Client: The target is an S9 family peptidase from Bacillota.

Target sequence: MSQYAVSTPKKYTFTAKDGFTLTGWVMKPVGYEPGKKYPAILNIHGGPRTVFGSVFHHEMQVWASAGYFVFYTNPRGSDGFGTEFGDINGKYGTVDYENLMDFTDFVLDQEPDIDRERVGVTGGSYGGFMTNWIIGHTDRFKAAASQRSIANWISFEYMSDIGHTFTKDNQAVFACEDVDKLWFHSPIKYIANCKTPTLFVHSDADYRCNVAEGMQMFAALKILGVESRMCVIKGENHELSRSGRPRNRIVRMREILSWMDQHLKPETEKEEQ

Starting minibinder: SDDDDNKTEVYIFEAKGGEFSYTDPFIIEFDDDKGEPFDRLIDVIIRIYDNPDDDDLQERLWREYFRALERRRNQ

Consultant: Every structure and outcome discussed here is predicted, and none is measured.

Client: The first trial is I42Q/E59M, with one replacement in each of the binder's two helices. What happens?

Consultant: Predicted binding stays about the same. The first helix trades a hydrophobic side chain for an amide and the second loses a negative charge, but neither design can be placed reliably on the target. The starting design remains the incumbent.

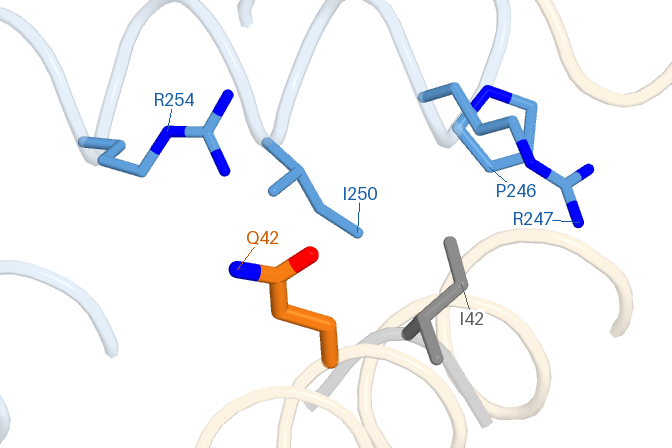
Binder replacement I42Q, with the old side chain in gray, the new one in orange, and target residues P246, R247, I250 and R254 in blue. In every panel, a dashed line is a polar contact in that particular model; the text counts only contacts that most of the models share.

Client: What about A15L, in the binder's first strand?

Consultant: It makes no appreciable difference to predicted binding. Leucine offers more hydrophobic surface than alanine, but the binding position stays uncertain, and the replacement is not kept.

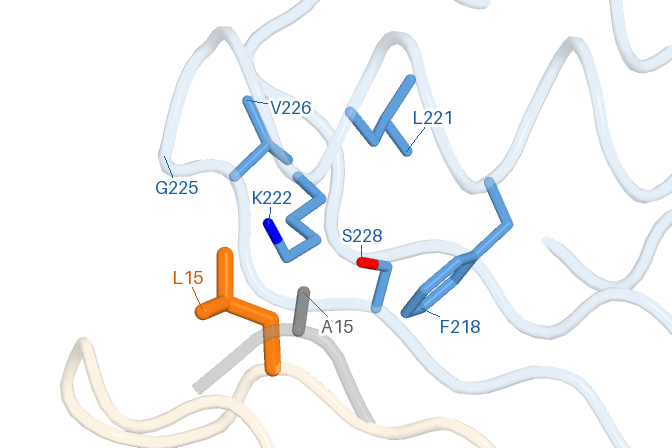
A15L, shown with target residues including F218, L221 and K222.

Client: And V10L, earlier in that strand?

Consultant: The modelled interface is neither better nor worse. The side chain grows by one carbon, with no dependable contacts before or after, so valine stays.

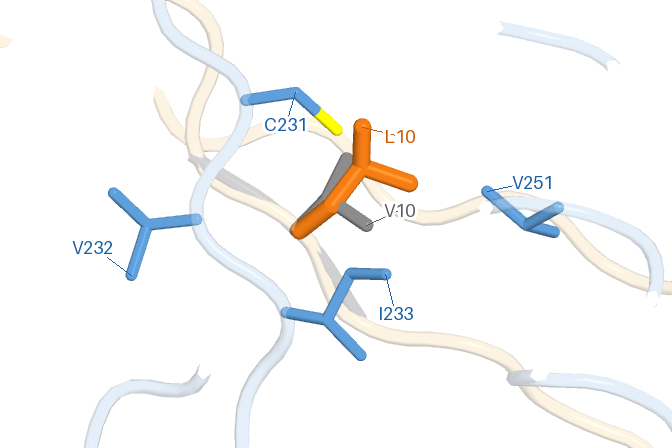
V10L beside the target's C231, V232, I233 and V251.

Client: What does E9Q do, next door?

Consultant: It is predicted to impair binding. Glutamine keeps roughly the shape of glutamate without its charge. The charge may therefore matter, although no trustworthy pose identifies a partner for it.

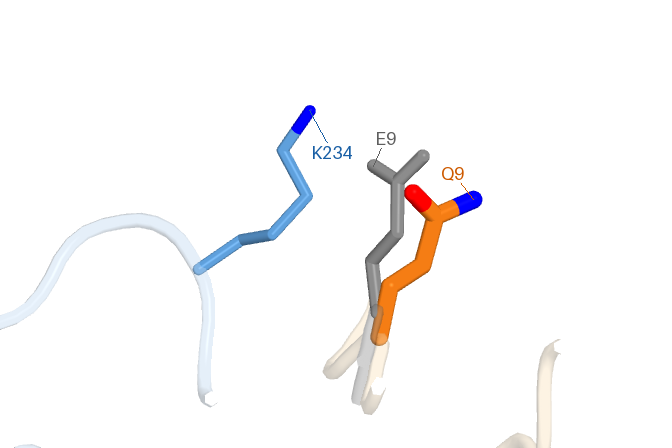
E9Q with target residue K234.

Client: The next trial returns to binder position 10 with V10F.

Consultant: Predicted binding is essentially unchanged. An aromatic ring does no more than leucine to settle the binder on the target, and the incumbent stands.

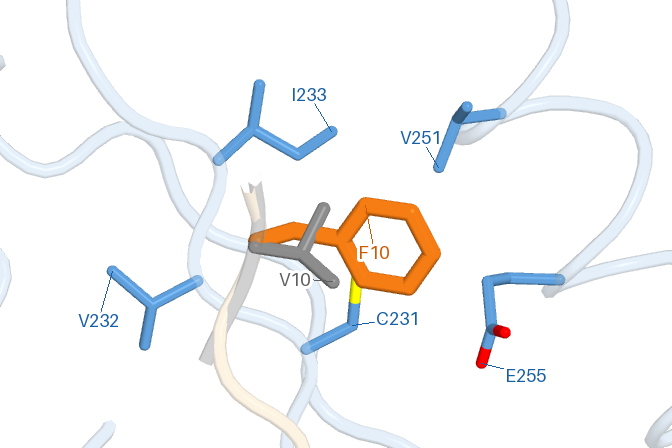
V10F among target residues including C231, I233 and V251.

Client: How does R73L fare, near the end of the second helix?

Consultant: That variant is a poorer predicted binder. Leucine removes a positive charge and the side chain's ability to donate hydrogen bonds, but the docking is too uncertain to tie the loss to a contact.

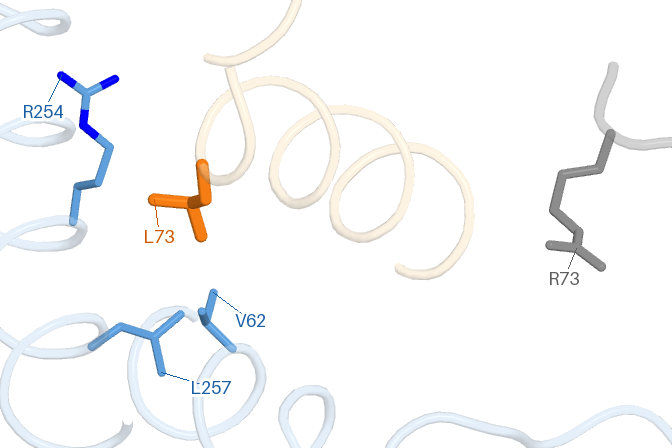
R73L, with the old binder overlaid on the new pose, near the target's V62, R254 and L257.

Client: And I42G/I45D, both in the first helix?

Consultant: The modelled interface deteriorates. Two hydrophobic side chains give way to residues that generally suit a helix less well. Either the fold or its binding surface could suffer, but there is no reliable pose, and neither replacement can be blamed alone.

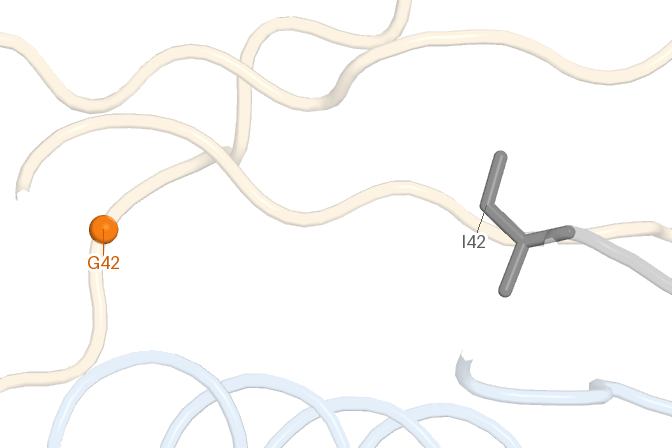
I42G, with the old binder overlaid on the new pose and no target residue near enough to draw.

Client: What about W62Y, in the second helix?

Consultant: This design is predicted to bind more weakly. Tyrosine is still aromatic, though smaller and more polar. With the placement unresolved, contacts offer no explanation.

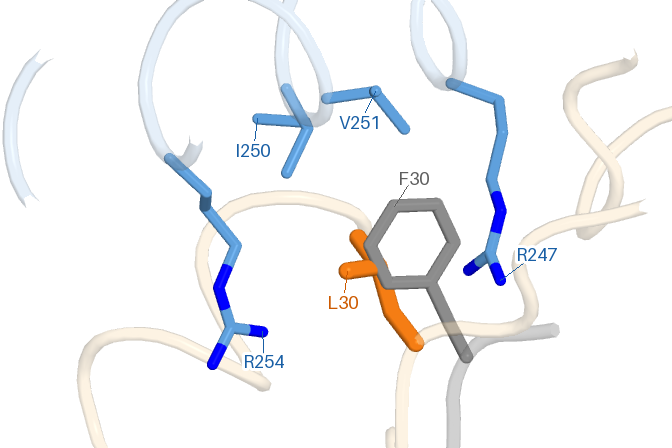
F30L with the target's R247, I250, V251 and R254.

Client: And the trial just before W62Y, the loop replacement F30L?

Consultant: Predicted binding is about level with the incumbent's. The binder's loop stays hydrophobic but loses its ring, and still no clear binding position emerges. Neither F30L nor W62Y is kept.

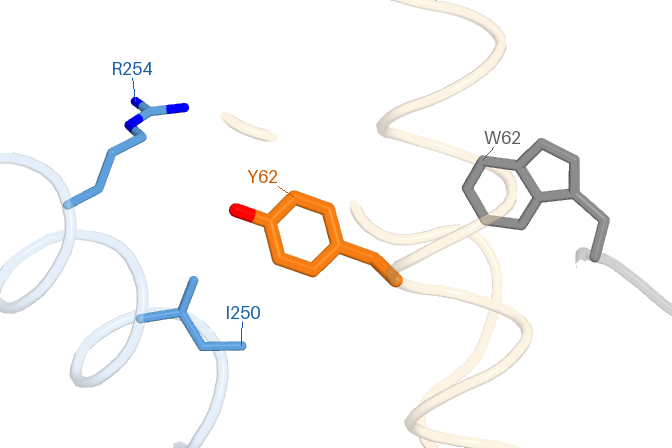
W62Y, with the old binder overlaid on the new pose, near the target's I250 and R254.

Client: Next is A15V, in the first strand.

Consultant: The modelled interface improves greatly, and this becomes the incumbent. The binder now has a well-defined pose. Its V15 rests against the target's F218, K222 and G225, and forms a backbone-to-backbone hydrogen bond with target strand residue S228. Valine branches at its beta carbon and favors strand geometry, so it may help the two strands pair while covering a hydrophobic patch. That would fit leucine's lack of effect here: extra hydrophobic bulk alone seems insufficient.

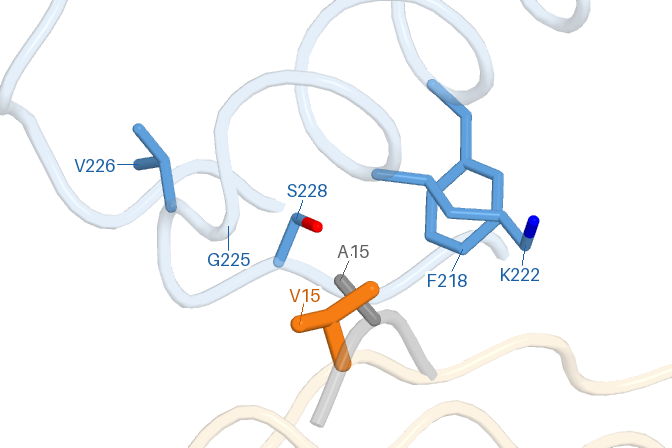
A15V with target residues including F218, K222, G225 and S228.

Client: What does I12W do in the same strand?

Consultant: It is predicted to impair binding severely. The binder's I12 lies against the target's R229 and C231, whereas the tryptophan variant has no reliable placement. The large ring probably fits poorly where the strands meet. Isoleucine stays.

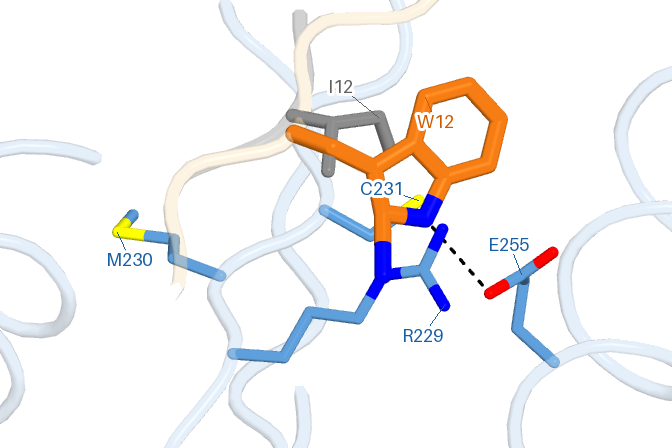
I12W beside the target's R229, M230, C231 and E255.

Client: And G35M/R72Y, in a loop and the second helix?

Consultant: The result is a far better predicted binder, and both replacements carry forward. Binder G35 has no consistent target contact, and methionine only grazes the target's R247. At binder position 72, arginine's contact with target Q273 gives way to a tyrosine that lies against A66 and hydrogen-bonds to K265.

Elsewhere, binder D43 gains a salt bridge to target R247, and binder P25 and D39 meet target K234 and I250, respectively. Binder F30 loses contact with target R254, and binder F66 with target V6. Tyrosine's ring and hydroxyl may suit its partly nonpolar, partly polar site, but the credit belongs to the pair.

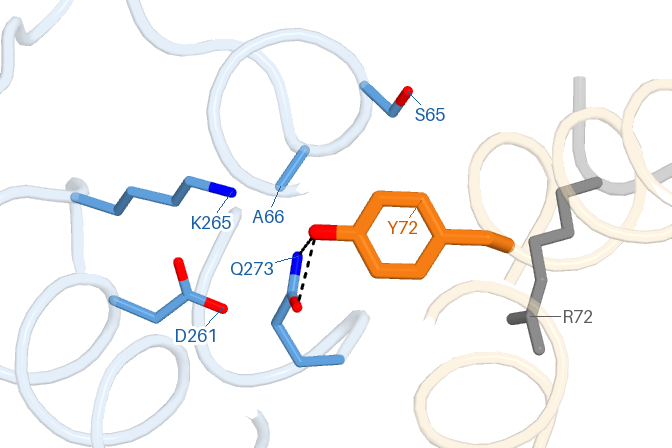
R72Y, with the old binder overlaid on the new pose, near target residues including A66, K265 and Q273.

Client: What happens with M35Q in that loop?

Consultant: The modelled interface deteriorates, so methionine stays. Both side chains merely brush the target's R247, and the contacts do not explain the difference.

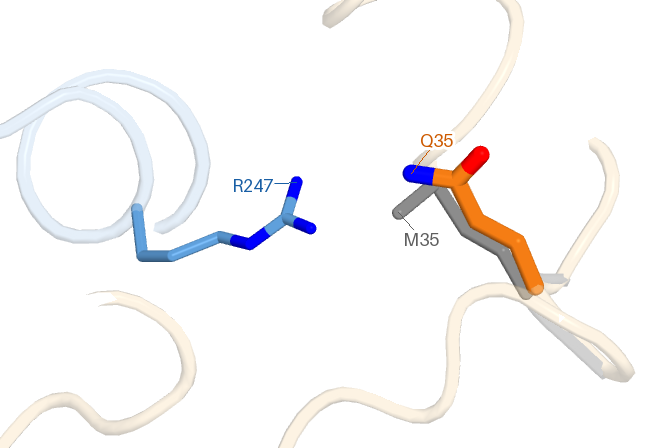
M35Q with target residue R247.

Client: How about D43S, in the first helix?

Consultant: It is predicted to bind more weakly than the incumbent. Serine keeps the contact with the target's I250 but loses the salt bridge to R247. That suggests the negative charge is what counts here, and aspartate is retained.

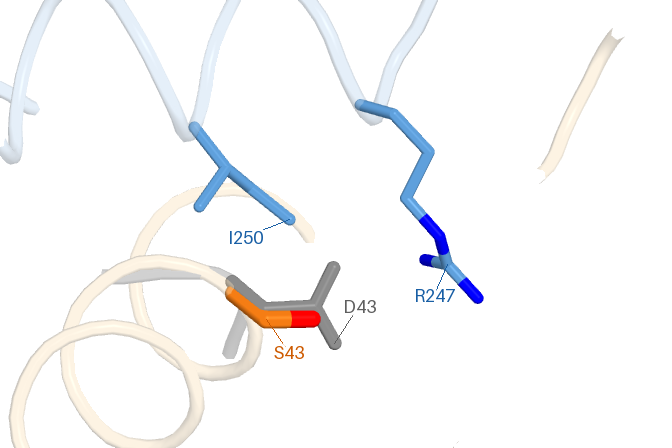
D43S with the target's R247 and I250.

Client: And F38L, in the same helix?

Consultant: This one is predicted to bind more tightly and becomes the incumbent. Phenylalanine touches the target's R254, L257 and S258, while leucine touches only L257. In the binder's second helix, F66 regains target V6, and L69 and E70 reach target Y4. Meanwhile, binder E14 no longer rests against target R229, binder V15 leaves target G225, and binder Y72 loses its hydrogen bond to target K265. The smaller side chain may let the helices settle more favorably, outweighing those losses.

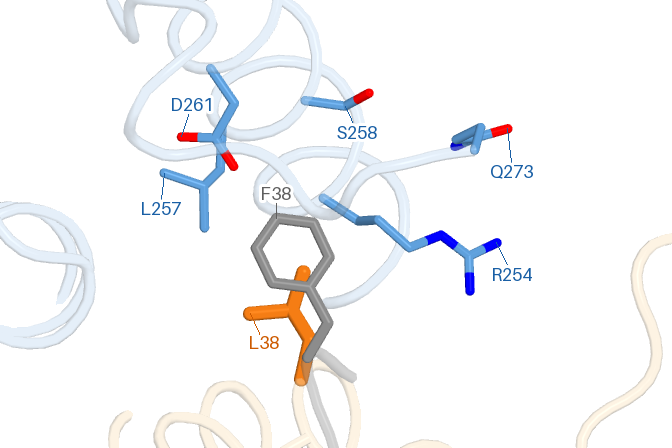
F38L among target residues including R254, L257 and S258.

Client: What about V15K/E70A, in the first strand and second helix?

Consultant: The modelled interface deteriorates sharply, and neither replacement is kept. Lysine preserves the backbone bond to target S228 and touches K222 and G225, but loses F218. It also puts a positive charge beside the target's K222, which may be repulsive. Alanine gives up both glutamate's hydrogen bond to the backbone of target Q3 and its contact with Y4.

Binder L69 and R73 also lose target Y4. New contacts from binder E14, W62 and Y65 to target R229, Y4 and V6, respectively, apparently do not compensate. Either replacement, or both, could be responsible.

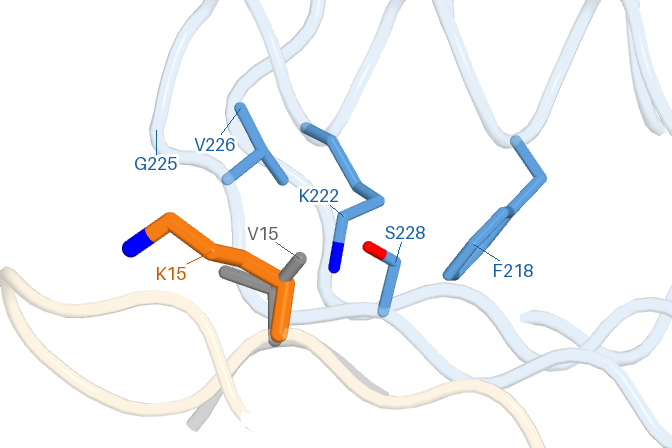
V15K with target residues including F218, K222, G225 and S228.

Client: And Y65M, in the second helix?

Consultant: It gives a poorer predicted binder, so tyrosine stays. Methionine touches the target's A5 but loses tyrosine's hydrogen bond to target S65. Binder F66 also comes away from target V6, as do binder L69 and E70 from target Y4. The tyrosine may help hold this helix in position.

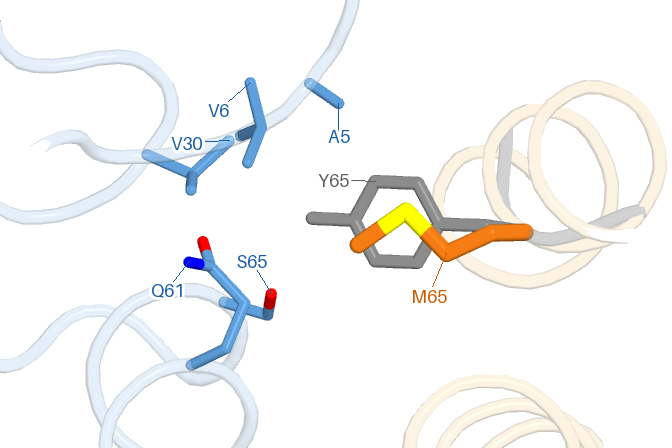
Y65M near target residues including A5, V6 and S65.

Client: Which design is best overall?

Consultant: The one carrying A15V/G35M/F38L/R72Y, which is a far better predicted binder than the start and has a confidently modelled interface.

Its sequence: SDDDDNKTEVYIFEVKGGEFSYTDPFIIEFDDDKMEPLDRLIDVIIRIYDNPDDDDLQERLWREYFRALERYRNQ

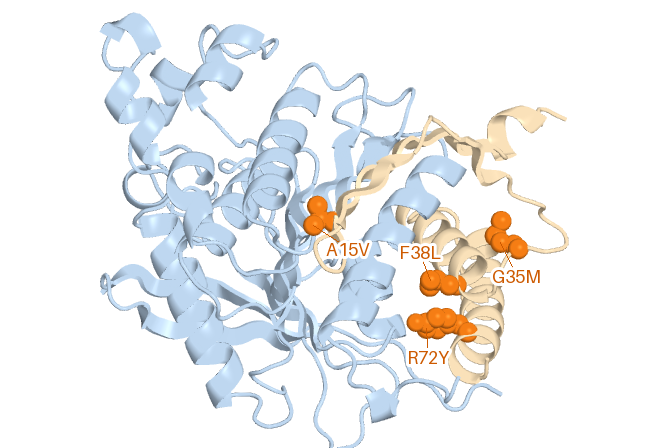
The whole final complex, with the target in pale blue, the binder in pale orange, and side chains that differ from the start as orange spheres.

Client: What does this target want from a binder?

Consultant: The predictions favor a strand that pairs with the target's own, through backbone bonds from binder Y11, F13 and V15 to target V232, M230 and S228. Beta-branched hydrophobic residues suit it, with valine at 15 against target F218 and isoleucine at 12 against target C231.

In the first helix, they favor leucine over phenylalanine at 38 and an acid at 43, facing target R247. Binder I42, I45 and I46 supply hydrophobic contact, while D39 and D50 pair with target R254 and R249, although no trial isolates these residues. In the second helix, binder Y65 hydrogen-bonds to target S65, and binder F66, L69, E70 and R73 meet the target's N-terminal loop. Binder M35 and Y72 are favored as a pair.

The predictions argue against tryptophan at binder position 12, glutamine at 35, removing the charge at 9 or 43, methionine at 65, and combining lysine at 15 with alanine at 70. On the less certain evidence of the starting design, they also disfavor W62Y, R73L and I42G/I45D.